# Designing a nanobody against an acidic face of acetolactate synthase

This site on Chryseobacterium acetolactate synthase posed a mixed chemical problem. Glutamates surrounded a small hydrophobic patch and stretches of exposed backbone, so a nanobody had to cover nonpolar surface while supplying partners for polar groups that would otherwise face water.

Target sequence: MKTEHKEYTITAYTEDYFGLISRINAIFSRRRISIQTFHVGPSETETVKKFIIVIRETEESVQKITRQMEKQVDVLEVHYHKNPHFTAMEYAS

Starting nanobody: QVQLQESGGGLVQPGGSLRLSCTASESISNFYRMGWYRQISGKERELVARIQRSSGSTDYSDSVKGRFTITRDNTKNTVYLQMNSLKRGDTAVYYCNARFTYSGKLYNIWGQGTQVTVSS

The two are predicted to dock like this:
């Protein structure tokens, strides 16, 4: 079966603490995944950060990554969606 | 405020089964996660099982994997822990835990605990 790389946006909500960004980044770097966009900022909830991470991978890889993120003690919620391959992400920034 | 009411603990023989229930006083549809922790006498409180809101994904400690099952029923505002093949080492106080937001703040609440005793 052919593997096909698509662009995915991962959204995660995590409790904030010293070293959080490094821990999240390590999930991707350990798998040698190149990150297209990495944004971290506040959420609607005090002490909770919102991550928006864009990668180009197979859906299977994205599912494994998001499962791993969900298992982190400080991660409250993770979801992802596939980006339209030629339009929405370029114009939505 | 949100309260958690545990039930279903008791005395059971090795190899037996019990089902714990944890009912919240409000809707759990938007709770980030709920779970069960236990405190074995003389030890620190440890994760047993938890369930995430967004994916329904579950996580189990290695010591209970394959024997315990956590499930969630949003219509009853209840999370269950089905405990099968119980061992003497499962004897502990079991605590329900919930994490949720209210008025822009993250809360972490606990039930009062229910005793599970595995003894012949």
């Amino acid at each position: 079966m052919k593997t096909e790389h698509k662009e995915y946006t991962i959204t995660a909500y995590t409790e904030d603490y010293f070293g959080l960004i490094s821990r999240i980044n390590a999930i991707f770097s350990r798998r040698r995944i190149s990150i297209q966009t990495f944004h971290v900022g506040p959420s609607e909830t005090e002490t909770v950060k919102k991550f928006i991470i864009v990668i180009r991978e197979t859906e299977e890889s994205v599912q494994k990554i998001t499962r791993q993120m969900e298992k982190q003690v400080d991660v409250l919620e993770v979801h992802y969606h596939k980006n339209p391959h030629f339009t929405a992400m370029e114009y939505a920034s | 405020q949100v309260q958690l009411q545990e039930s279903g603990g008791g005395l059971v023989q090795p190899g037996g089964s019990l089902r714990l229930s944890c009912t919240a006083s409000e809707s759990i549809s938007n709770f980030y996660r709920m779970g069960w922790y236990r405190q074995i006498s003389g030890k620190e409180r440890e994760l047993v099982a938890r369930i995430q809101r967004s994916s329904g994904s579950t996580d189990y400690s290695d010591s209970v994997k394959g024997r315990f099952t956590i499930t969630r029923d949003n219509t009853k505002n209840t999370v269950y822990l089905q405990m099968n093949s119980l061992k003497r080492g499962d004897t502990a106080v079991y605590y329900c835990n919930a994490r949720f937001t209210y008025s822009g703040k993250l809360y972490n609440i606990w039930g009062q605990g229910t005793q599970v005793t595995v003894s012949s």

All structures and effects on binding were computed, not measured. Residues are numbered sequentially along each chain, without an antibody numbering scheme. Each mutant was made from, and compared with, the best design so far, called the reference.

## CDR3 against target T45 and E15

The first change was T101S, at a binder threonine that rested against target T45. It was predicted to be helpful and was carried forward. Serine kept the packing and added a hydrogen bond to T45, while binder R99 gained contact with target L76. Losing the methyl group may have let the hydroxyl orient more favorably.

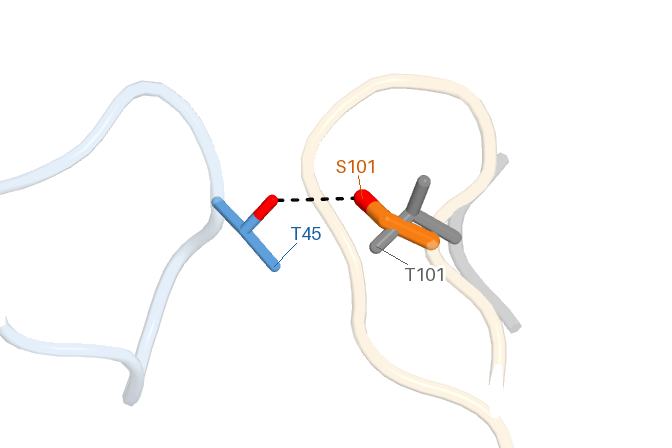
T101S beside target T45, with the old side chain in gray, the new one in orange and the target in blue. Only one of the repeated predictions is pictured each time, with dashes for its possible hydrogen bonds; the text goes by what most predictions agree on, which may be fewer bonds.

L106Y replaced a binder leucine that lay against target E15, V48 and L76. This too was predicted to help, and the mutant became the reference. Tyrosine preserved those contacts and hydrogen-bonded to E15, and binder R33 gained a bond to the backbone of target E70. A ring tipped with a hydroxyl probably suited this boundary between nonpolar and acidic surface.

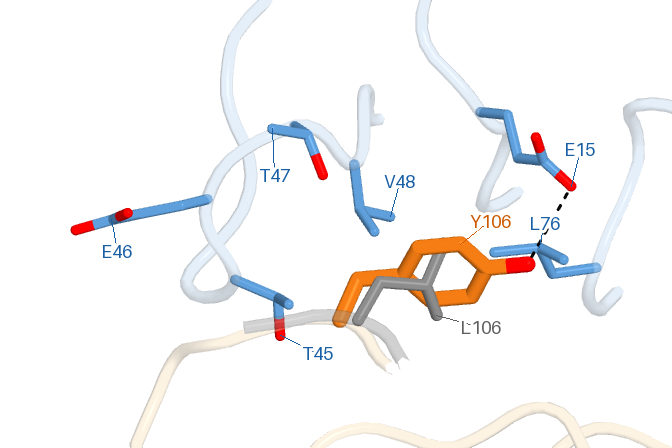
L106Y with target E15, V48 and L76 and their neighbors.

## CDR1 and CDR2 along target E70 to E77

In CDR2, Q52F changed a glutamine that only grazed target E70 and L76. The prediction was neutral, and the reference stayed. Phenylalanine packed against E70, apparently adding too little to matter alone.

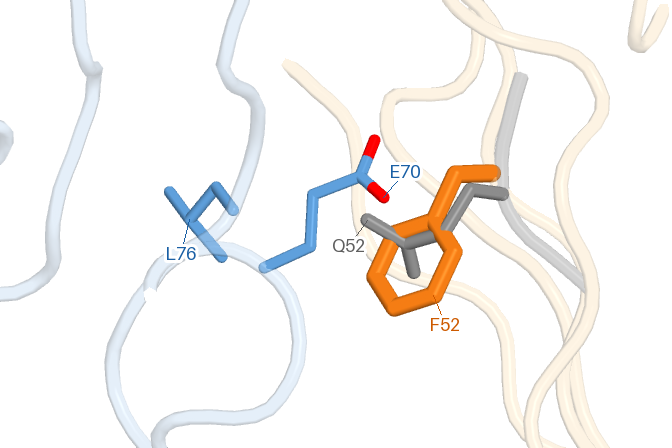
Q52F near target E70 and L76.

Binder S54, which sat against target E77, was changed in S54E. The mutant was predicted to be severely harmful and could not be placed reliably on the target. Repulsion between the new carboxylate and E77 was a likely cause.

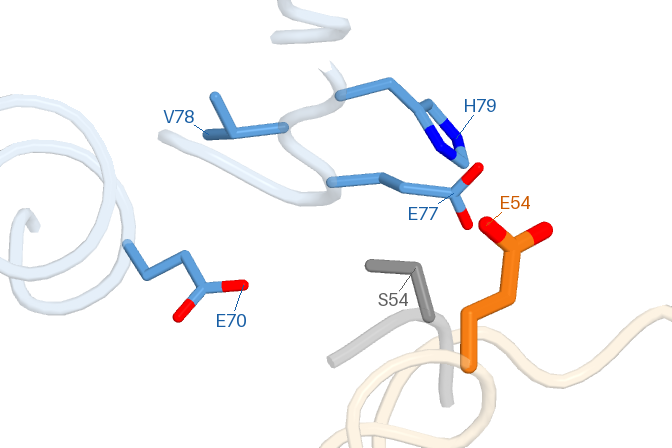
S54E laid onto the reference pose, near target E70, E77 and H79.

R33N shortened a CDR1 side chain that hydrogen-bonded to the target backbone at E70 and V75. It came out as harmless in the prediction, but offered no gain and was not kept. Asparagine bonded to the backbone of target L76 instead, while binder R50 took over the bond to E70, which may have balanced the loss.

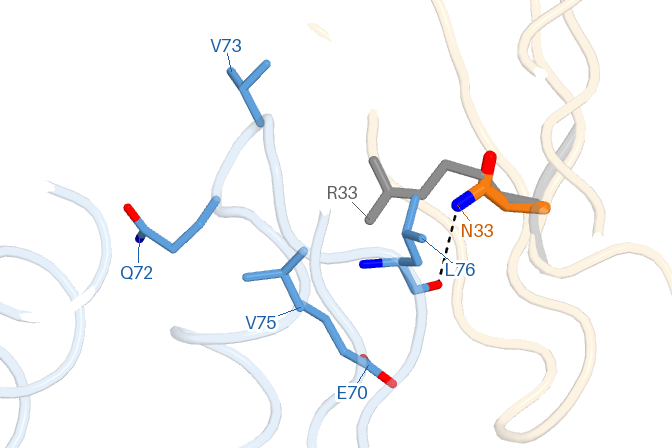
R33N beside target E70, V75 and L76.

Y32G removed the binder ring that leaned on target L76 and E77. The predicted harm was large, with no dependable pose remaining. Glycine probably gave up important packing and may also have loosened CDR1.

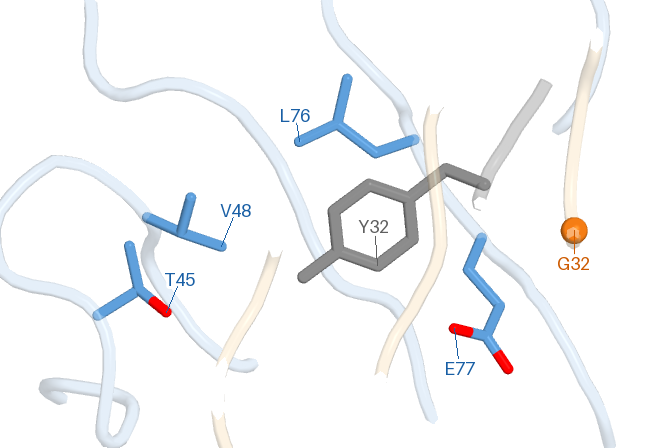
Y32G with target T45, V48, L76 and E77.

Back in CDR2, S57L replaced a serine that hydrogen-bonded to target E70. This was predicted to be harmful. Leucine still touched E70 but could not donate a hydrogen bond, and nonpolar bulk beside the carboxylate was plausibly unfavorable.

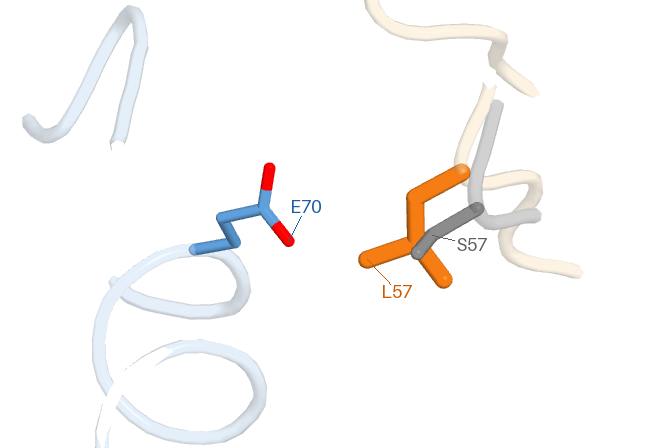
S57L next to target E70.

## The CDR3 tip and the target loop around E46

G104T added a side chain where the binder's backbone hydrogen-bonded to that of target E46. The change was predicted to be harmless, leaving the reference in place. The backbone bond survived, presumably because it needed no particular side chain, and binder K105 gained a salt bridge to E46 without evident benefit.

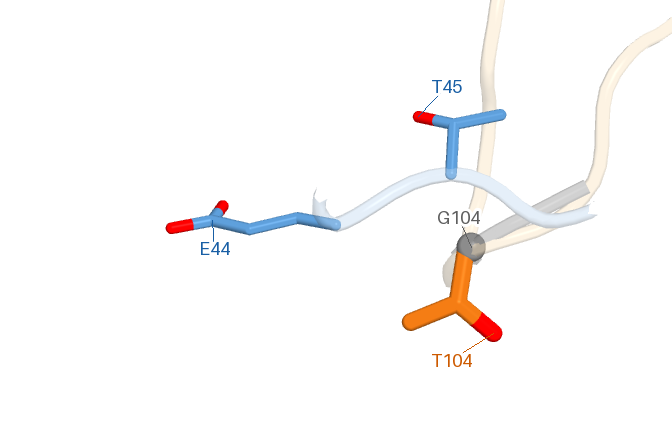
G104T beside target E44 and T45.

K105Q neutralized a binder lysine that made only glancing contact with target T45 and E46. It was predicted to be very harmful, and no convincing pose emerged. Such slight contacts did not explain the result, although longer-range attraction to the acidic loop may have mattered.

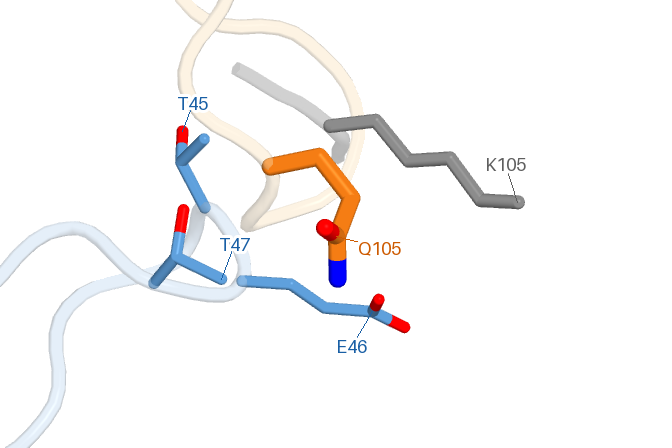
K105Q laid onto the reference pose, with target T45, E46 and T47.

## Across the CDRs, around target L76

One mutant combined Q52R, S54H, S103R and Y106L. In the reference, binder Q52 brushed target E70 and L76, S54 met E77, S103 had no stable partner, and Y106 bonded to E15 while covering V48 and L76. Together the changes were predicted to be harmful. Binder R52 bonded to the target's E70 backbone as R33 lost that bond, H54 reached target E77 and H79, and R103 stayed unengaged. Losing the tyrosine's bond to E15 was a likely contributor, given the earlier single change at 106.

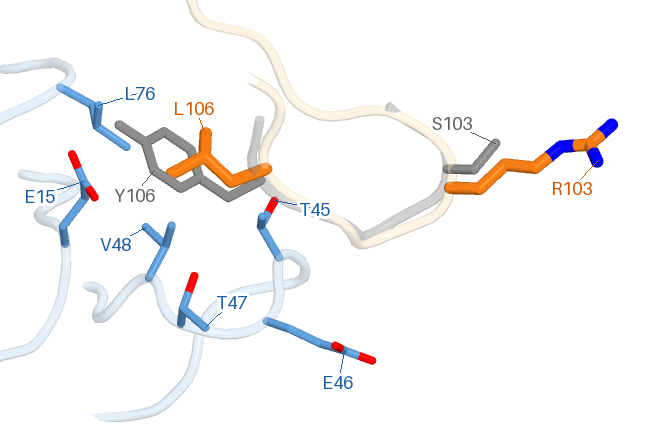
Y106L and S103R, with target E15, E46, V48 and L76.

The next joined R33N, Q52F, S101T and Y106L. The old binder residues supplied, respectively, bonds to the target backbone at E70 and V75, a light touch on E70 and L76, a bond to T45 and a bond to E15. Harm was again predicted. Binder N33 bonded to the L76 backbone and F52 lay against E70 and L76, but the bonds to T45 and E15 disappeared. Undoing both earlier improvements probably outweighed anything the other changes offered.

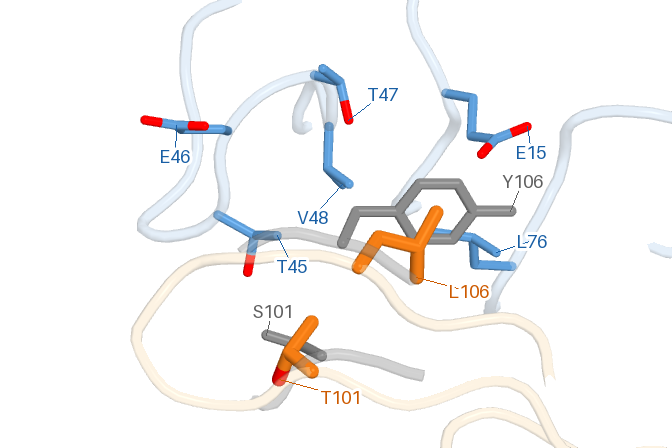
Y106L and S101T near target E15, T45, V48 and L76.

Y32R, S54L, K105D and Y106D together altered the binder residues lying on target L76 and E77, the lysine skimming T45 and E46, and the tyrosine spanning E15, V48 and L76. This set was predicted to be severely harmful and gave no trustworthy arrangement of the complex. Removing aromatic rings and adding acids near glutamates were both plausible causes, but their shares could not be separated.

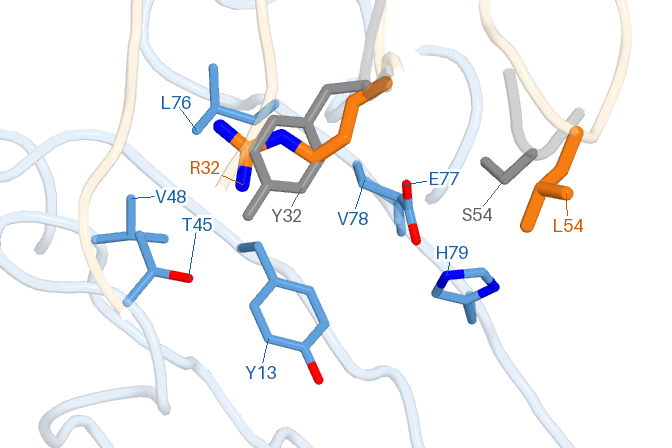
Y32R and S54L laid onto the reference pose, with target Y13, L76, E77 and H79.

G104I revisited the binder glycine whose backbone paired with target E46. Predicted binding was essentially unchanged, so isoleucine was not adopted. It kept the backbone bond and packed against E46, binder K105 formed a salt bridge to E46, and the backbone of binder T58 bonded to target R67. The position seemed to accept bulk without profiting from it.

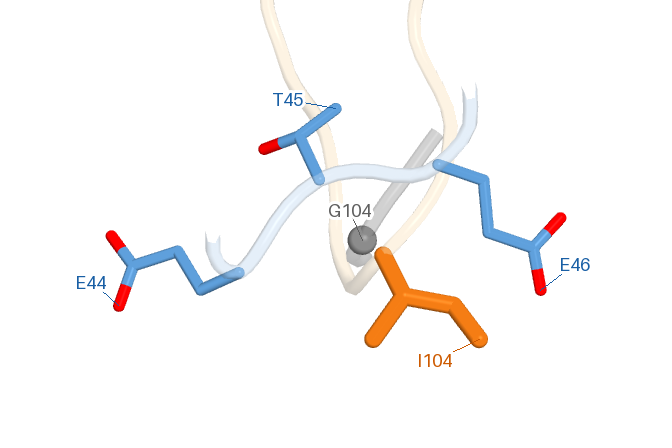
G104I beside target E44, T45 and E46.

Another mutant carried Q52R, S101T, Y106L and N108D. Binder Q52 had scarcely reached target E70 and L76, S101 and Y106 had bonded to T45 and E15, and N108 had no persistent contact. The combination was predicted to do great harm. Binder R52 bonded to the target backbone at E70 and V75, but R33 lost its bond to E70, and the bonds to T45 and E15 were gone. D108 made no lasting contact, though its charge may have added a penalty near this acidic surface.

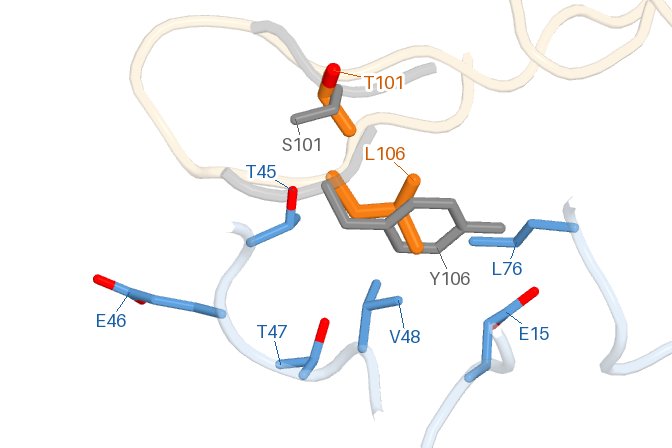
Y106L and S101T with target E15, T45 to V48, and L76.

## CDR1, CDR2 and the edges of the site

Y32K put a lysine in place of the binder tyrosine covering target L76 and E77. The prediction was strongly harmful, and the binder's placement became uncertain. Together with the glycine result, this suggested that the ring's packing mattered and that positive charge near E77 could not replace it.

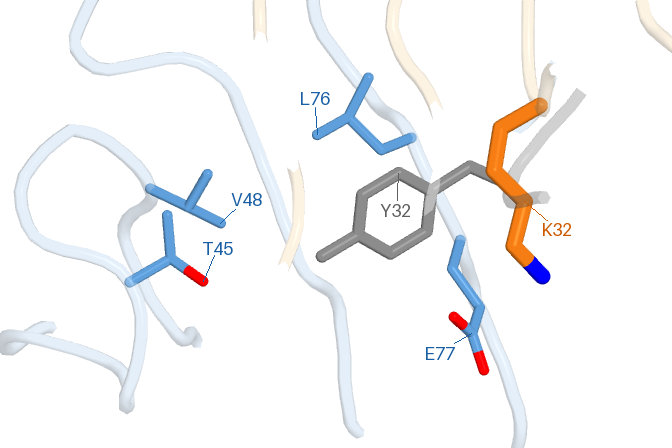
Y32K with target T45, V48, L76 and E77.

S57T added a methyl group to the binder serine that bonded to target E70. It was predicted to be harmless, and the reference was retained. Threonine made only faint contact with E70, so the hydrogen bond appeared dispensable. Leucine's earlier penalty was therefore more likely due to its size or nonpolar character.

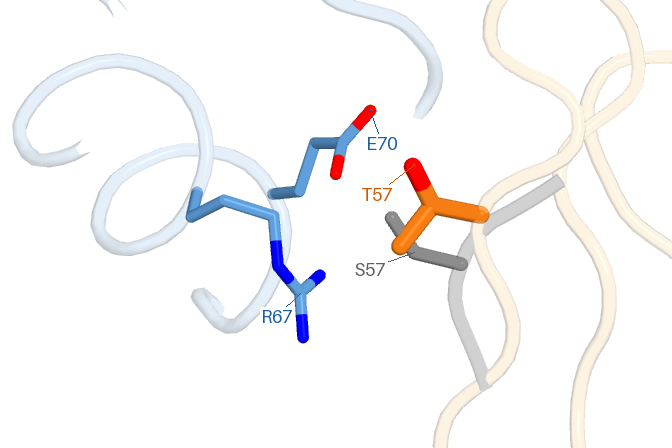
S57T near target R67 and E70.

R33N, Q52F, S54N and G104S were then made together. Beforehand, binder R33 bonded to the target backbone at E70 and V75, Q52 grazed E70 and L76, S54 rested on E77, and G104 paired with the E46 backbone. The set was predicted to be helpful and became the reference.

Binder N33 bonded to the backbone of target L76, F52 covered E70 and L76, and N54 touched E77 and H79. S104 kept the E46 pairing and added a bond to the backbone of target E44, while binder R50 gained bonds to the target backbone at E70, Q72 and V75. Shortening residue 33 may have made room for R50. However, R33N and Q52F had each been neutral and the other changes were never tried alone, so none could be credited individually.

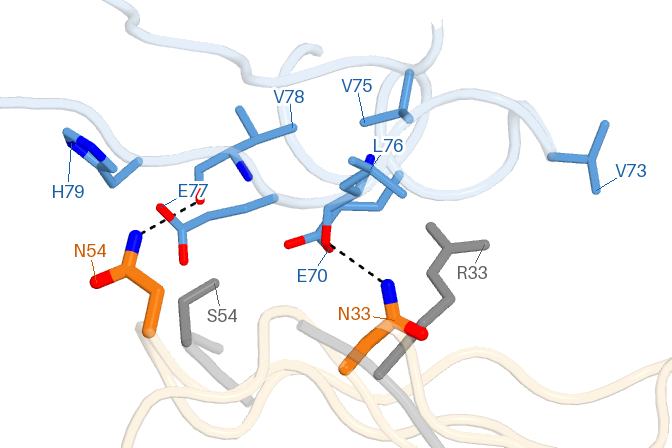
R33N and S54N with target E70, V75, L76, E77 and H79.

## What the target wants from a binder

That last mutant was the best overall, carrying R33N, Q52F, S54N, T101S, G104S and L106Y. Its predicted binding was far better than that of the starting nanobody, although confidence in the modelled interface was only moderate.

Final nanobody: QVQLQESGGGLVQPGGSLRLSCTASESISNFYNMGWYRQISGKERELVARIFRNSGSTDYSDSVKGRFTITRDNTKNTVYLQMNSLKRGDTAVYYCNARFSYSSKYYNIWGQGTQVTVSS

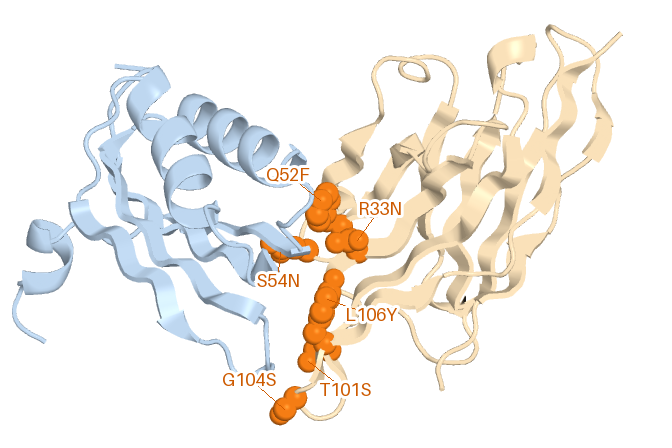
The final complex, with the target in pale blue, the binder in pale orange and side chains that differ from the start as orange spheres.

The predictions favored aromatic cover around target L76, with polar partners nearby. Binder Y32, finally resting on target Y13, L76 and E77, tolerated none of the replacements tried. Position 106 did best with a tyrosine that could both pack and bond to target E15, and position 101 with a small hydroxyl directed at target T45. Binder N33, F52, N54 and S104 were favored as a set, with R50 engaging exposed target backbone. Salt bridges from binder R53, R99 and D59 to target E77, E15 and K71, respectively, completed the modelled interface, but were never tested by substitution.

The predictions also favored keeping binder K105 despite its sparse contacts, and a small polar residue at 57, whereas 104 accepted varied side chains. They argued against removing either interface tyrosine, placing leucine at 57, or adding acidic residues near the target's glutamates, most clearly at binder position 54.